Designing a minibinder against a Weaselvirus tail assembly chaperone

Our target is a tail assembly chaperone from Weaselvirus, or possibly one domain of it.

Target sequence: MIKVSEVAEEVRRLAKASPYFQYEAPGDSCKYLEEKDGERVGSCIVGQALVNLGLDKDTISKYEYESAYAVLQETCEVDSMTLLEWVDFVQDEQDAGRPWENCVFLADIKRSEDEY

The site is a helical surface carrying the target's E101, N102, F105, L106, I109 and S112, flanked by the loop residues Y20, P99 and Y116. We approach it with a 71-residue minibinder that lays two helices and their connecting loop against this surface.

Starting binder: DEDLTIEELEEKIEKLANAIVEAGDFMAYQYKQNGMSDEEEEEYEELKEMAYEQLKILKAKLKKKAKKEKQ

Every structure and binding effect we discuss is computed, and none has been measured. Each round makes one change to the current lead, which at first is the starting design.

Round 1. We begin with A17F, in the binder's first helix, where the alanine rests against the target's F105. The change is strongly disfavored by the calculation. No reliable bound arrangement emerges, so we have no new contacts to read, but a phenyl ring may simply be too big for a space that suits a methyl group.

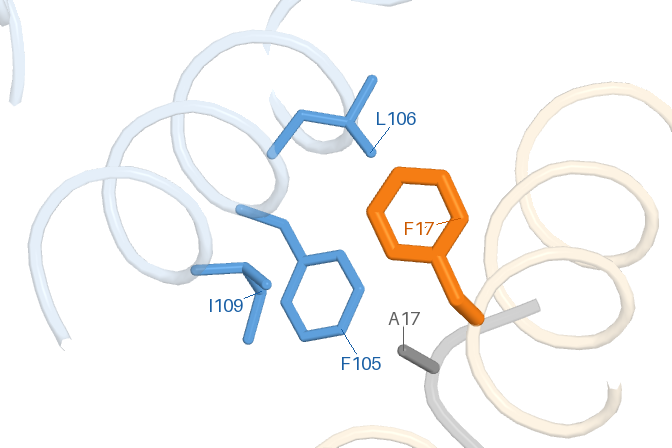
A17F near the target's F105, L106 and I109, with the old side chain in gray, the new one in orange and target residues in blue. Each close-up shows one of several predicted models, with close polar atoms joined by dashes; the text follows the consensus of the predictions, so the two can differ.

Round 2. Now take Y44M, in the second helix. This tyrosine lies against the target's Y20 and E101 and hydrogen-bonds to the glutamate. The variant is a poorer predicted binder than the current lead. Methionine makes no lasting contact with the target, probably because it offers neither the ring nor the hydroxyl.

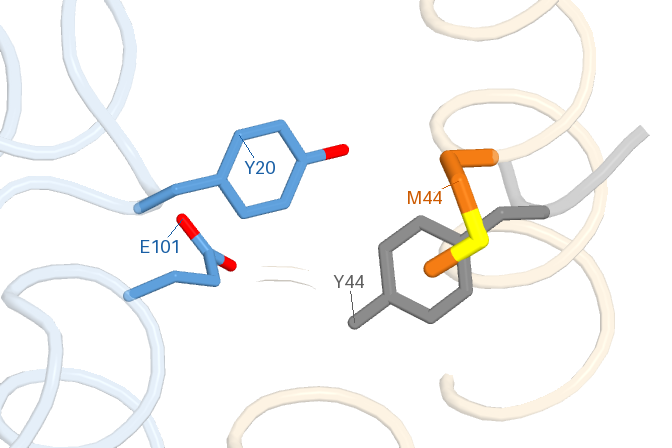
Y44M with the target's Y20 and E101.

Round 3. E10N alters a first-helix glutamate that has no persistent contact with the target. Predicted binding is essentially unchanged, and we keep the current lead. The asparagine does not engage the target either, which suggests that this charge matters little here.

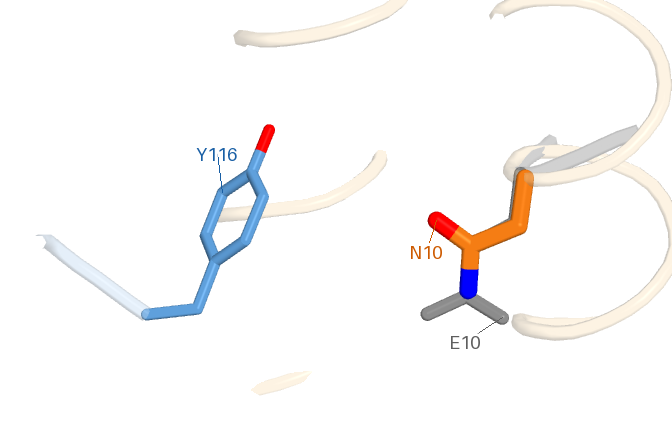
E10N with the target's Y116.

Round 4. With Y44I, a branched hydrocarbon replaces the tyrosine that touches the target's Y20 and bonds to E101. This design scores below the current lead. Its placement on the target is uncertain, so any explanation is tentative, but isoleucine, like methionine, cannot supply that hydrogen bond.

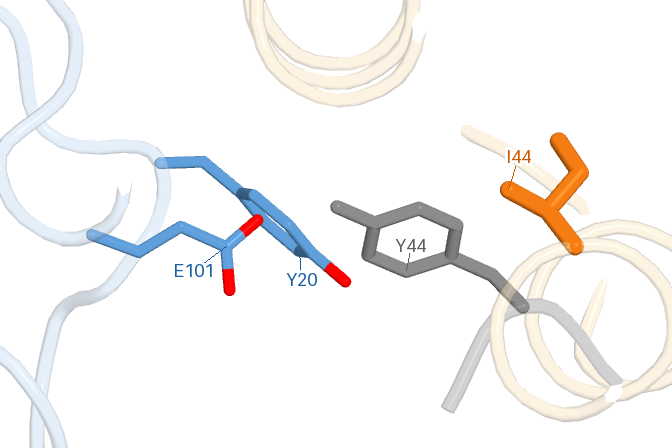
Y44I with the target's Y20 and E101.

Round 5. Farther along the second helix we have K59Q, at a lysine that hydrogen-bonds to the target's S112. The change is predicted to boost binding, and this becomes the current lead. Glutamine makes a hydrogen bond to the same serine, so the contacts alone do not explain the gain. Perhaps a shorter, neutral side chain costs less to hold there, partly shielded from water.

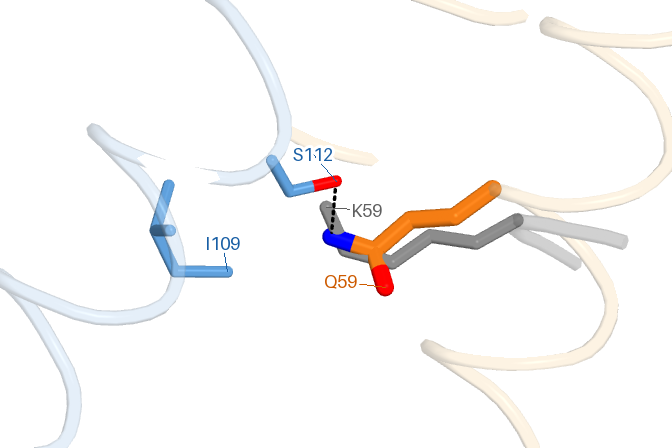
K59Q with the target's I109 and S112.

Round 6. Near the end of that helix, A66I enlarges an alanine that touches the target's Y116. The result is a better predicted binder, so the current lead now carries K59Q/A66I. Isoleucine sits against Y116, and the binder's K63 joins it, while a hydrogen bond that the binder's E10 made to Y116 in the previous lead disappears. The larger nonpolar side chain plausibly covers more of the aromatic ring.

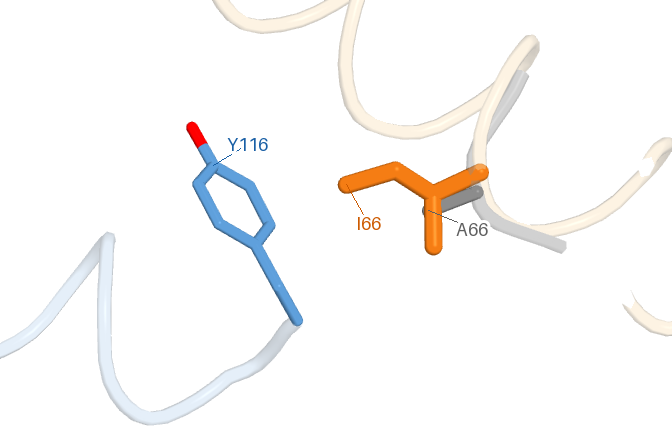
A66I with the target's Y116.

Round 7. Next is Q59R. In the current lead, the glutamine only grazes the target's I109, S112 and Y116. With arginine, the design is predicted to bind much worse. The new side chain brushes I109, S112 and E113 without forming a salt bridge, and the binder's K48 stops packing against the target's E101. Since glutamine also outdid lysine, we can infer that long, positively charged side chains suit this spot poorly, though these light contacts hardly account for so large a drop.

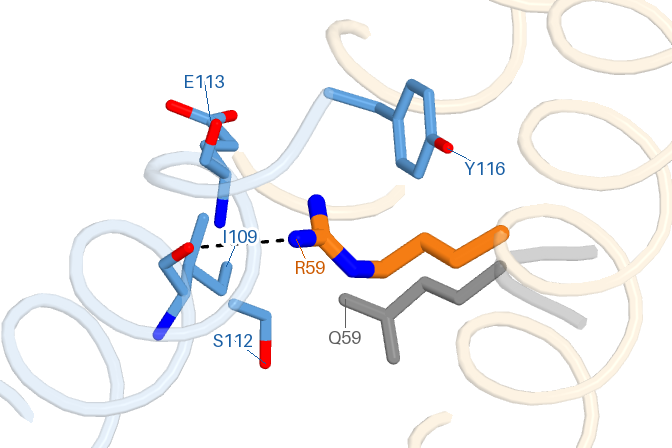
Q59R with the target's I109, S112, E113 and Y116.

Round 8. A17W puts tryptophan in place of the alanine beside the target's F105. It scores far below the current lead. The binder shifts, and the tryptophan lands on the target's F89, L106 and I109. The binder's V21 moves from N102 and F105 to R98, while its I20 takes over the backbone hydrogen bond to N102 and touches L106. Together with the phenylalanine result, this suggests that the original fit has no room for a large ring at position 17.

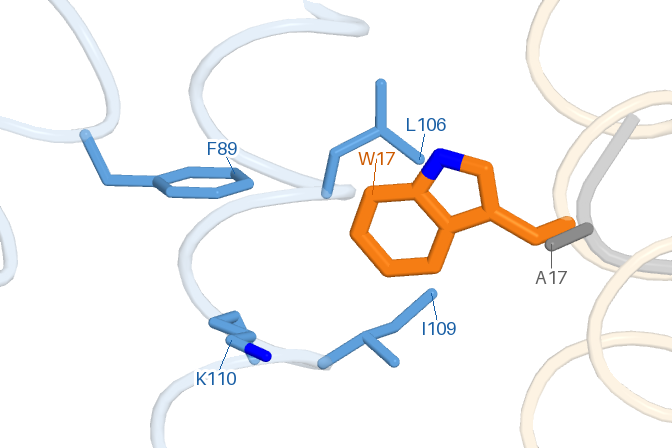
A17W with the target's F89, L106, I109 and K110, the old binder laid onto the new pose.

Round 9. K63R exchanges one positive residue for another in the second helix, where the lysine lies along the target's Y116. The calculation has no real preference, and the lysine stays. Arginine makes the same contact, presumably because either long side chain can rest against a ring.

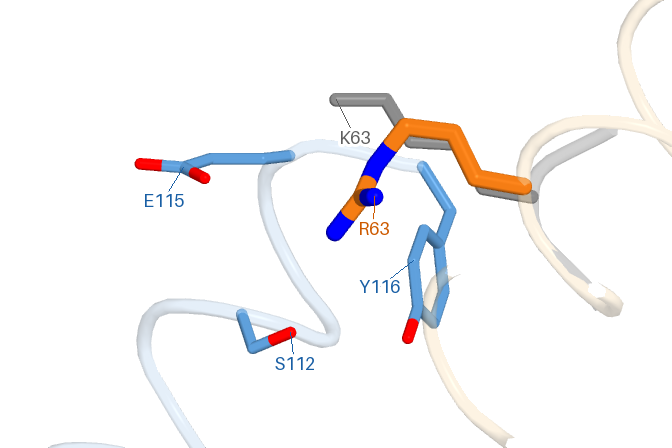
K63R with the target's S112, E115 and Y116.

Round 10. Consider K48S, also in the second helix. The lysine packs against the target's E101 and forms a salt bridge with it. Serine here is predicted to diminish binding sharply. It has no stable contact with the target, and the binder's V21 loses its packing against N102. The binder's E45 is no longer close to the like charge of E101, but any relief seems to be outweighed by losing the salt bridge.

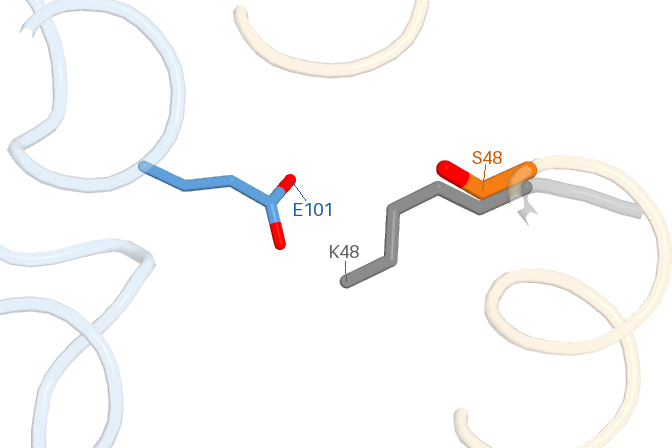
K48S with the target's E101.

Round 11. K48Y replaces that same partner of the target's E101 with a large aromatic residue. This one is a far poorer predicted binder. Tyrosine does lean on E101, and the binder's Y52 gains a hydrogen bond to the target's D108, but Y44 no longer packs on E101, nor V21 on N102. Both a small and a large neutral replacement fall short, so the positive charge is probably what counts.

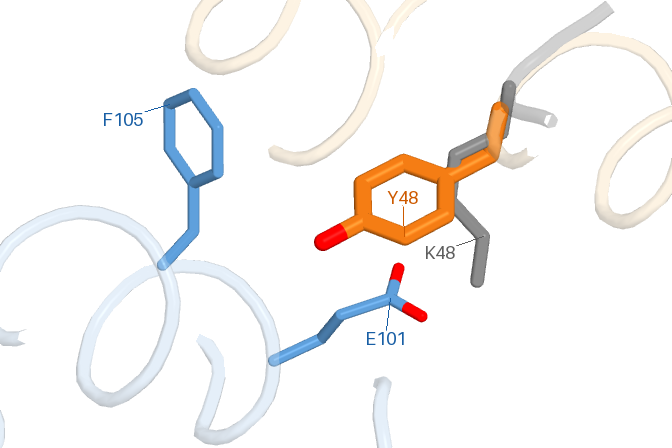
K48Y with the target's E101 and F105.

Round 12. We move to the binder's loop for M36I, where methionine touches the target's Y20. The change is favored by the calculation, making K59Q/A66I/M36I the current lead. Isoleucine keeps the Y20 contact, while the binder's Y44 gives up its own. No added contact explains the gain, although a stiffer, branched side chain may steady the loop against the ring.

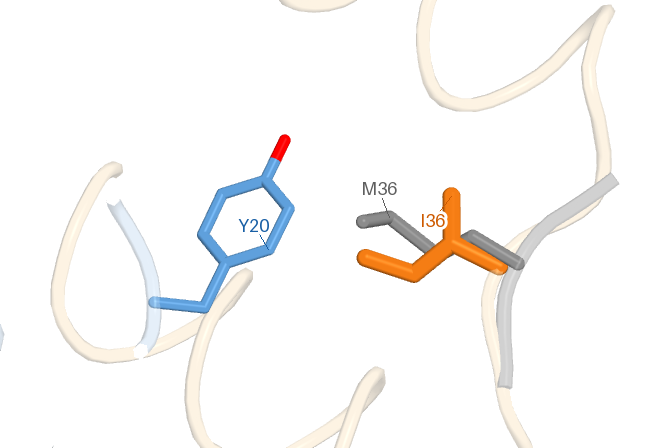
M36I with the target's Y20.

Round 13. K63R comes up again, now alongside I36, with the lysine still against the target's Y116. The variant scores level with the current lead and is not carried forward. Arginine again preserves the contact, so the two residues appear interchangeable in both backgrounds.

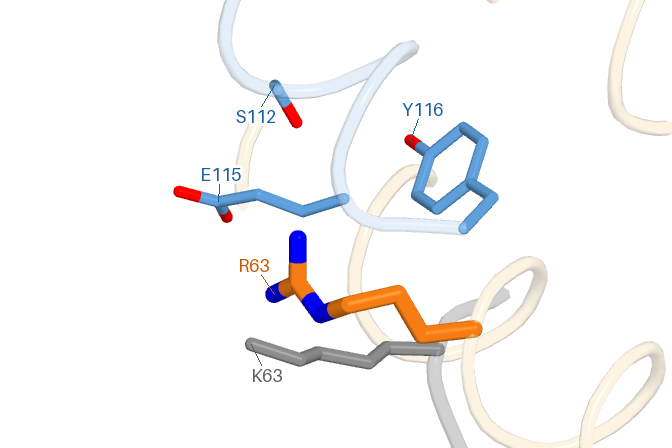
K63R in the I36 background, with the target's S112, E115 and Y116.

Round 14. L55K introduces a charge in the middle of the second helix, where leucine nestles against the target's F105 and I109. Predicted binding is greatly diminished. Notice that lysine finds partners: it touches I109, hydrogen-bonds to the backbone of D108 and forms a salt bridge with E113. The binder's A51 also meets F105, and its Y52 engages D108. But position 55, A17 and V21 all lose F105, and Y44 loses its bond to E101. The new contacts apparently cannot repay the disruption of the nonpolar center.

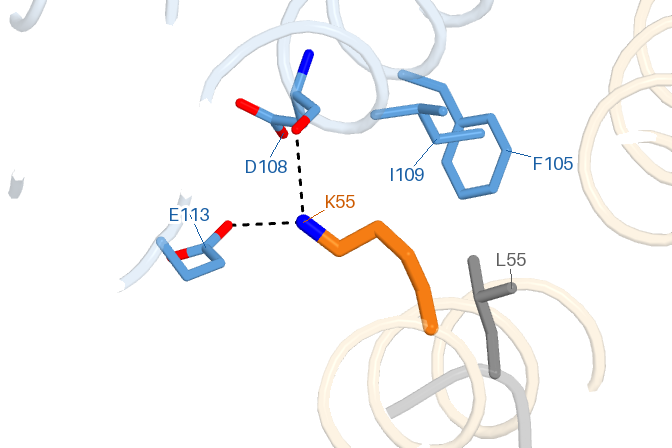
L55K with the target's F105, D108, I109 and E113.

Round 15. V21A trims a first-helix valine that packs against the target's N102, F105 and L106 and makes a backbone hydrogen bond to N102. The calculation heavily disfavors it. The backbone bond survives, and the binder's A17 picks up the target's I109, but all the packing at position 21 is gone. The two missing methyl groups likely leave a gap in the interface.

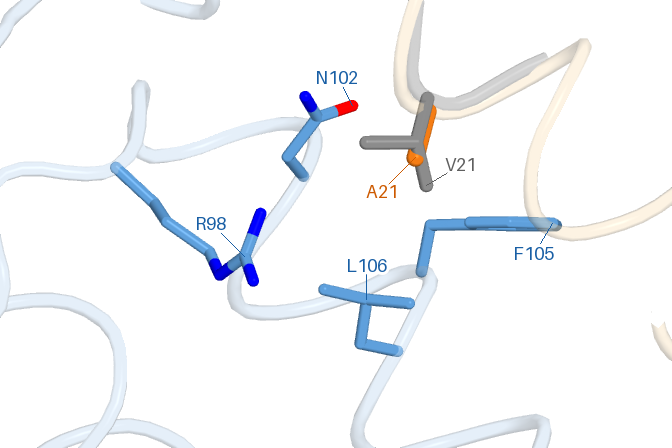
V21A with the target's R98, N102, F105 and L106.

Round 16. Y44L changes the tyrosine whose contact in the current lead is a hydrogen bond to the target's E101. The leucine version is predicted to bind much worse. It holds no consistent contact with the target, although the binder's E45 gains a hydrogen bond to Y20. Methionine, isoleucine and leucine all lack the hydroxyl, which points to the E101 bond, though the ring could matter too.

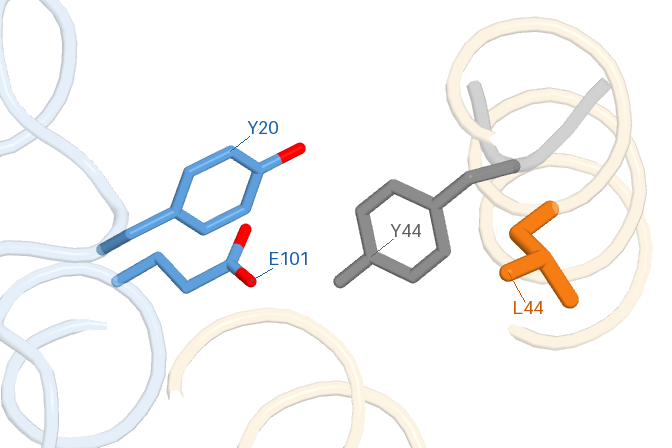
Y44L with the target's Y20 and E101.

Round 17. Y31W enlarges a first-helix aromatic residue that rests on the target's Y20. The two designs are comparable predicted binders, so we retain tyrosine. Tryptophan contacts the same residue, and its extra surface seems to add nothing useful.

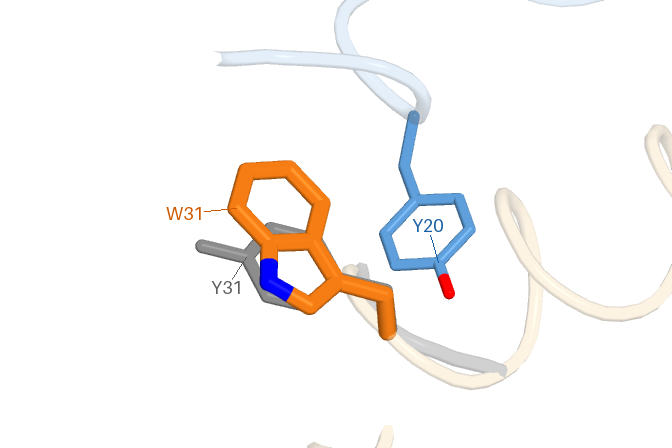
Y31W with the target's Y20.

Our best design overall is therefore the one from round 12, K59Q/A66I/M36I. It is a far better predicted binder than the starting design, and its interface is modelled with confidence.

Final binder: DEDLTIEELEEKIEKLANAIVEAGDFMAYQYKQNGISDEEEEEYEELKEMAYEQLKILQAKLKKKIKKEKQ

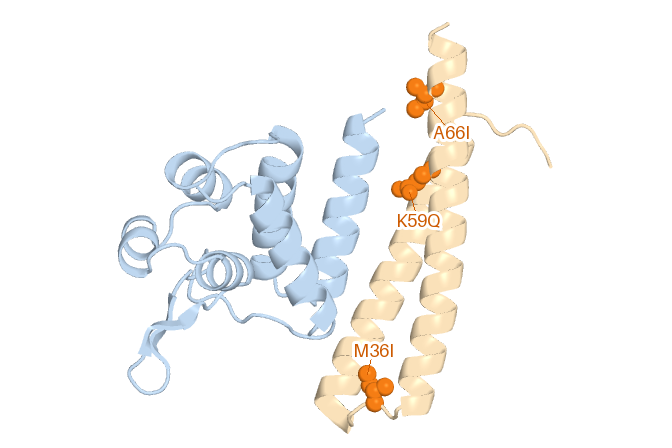
The final complex, with the target in pale blue, the binder in pale orange and the side chains that differ from the start as orange spheres.

So what does this target want? At the center, the predictions favor a close nonpolar fit around its F105, L106 and I109, from a small residue at binder position 17, valine at 21 and leucine at 55, with the binder's I20 and Y52 alongside. For the target's E101, they favor a positive charge at 48 and a hydrogen-bonding tyrosine at 44. The target's N102 is met by the backbone of V21 and by D25, which we never varied.

On the flanks, the predictions favor isoleucine at 36 against the target's Y20, isoleucine at 66 against its Y116, and neutral glutamine at 59 near its S112. Either tyrosine or tryptophan serves at 31, and either lysine or arginine at 63. They advise against large rings at 17, shrinking 21, a charge at 55, arginine at 59, and giving up either partner of E101.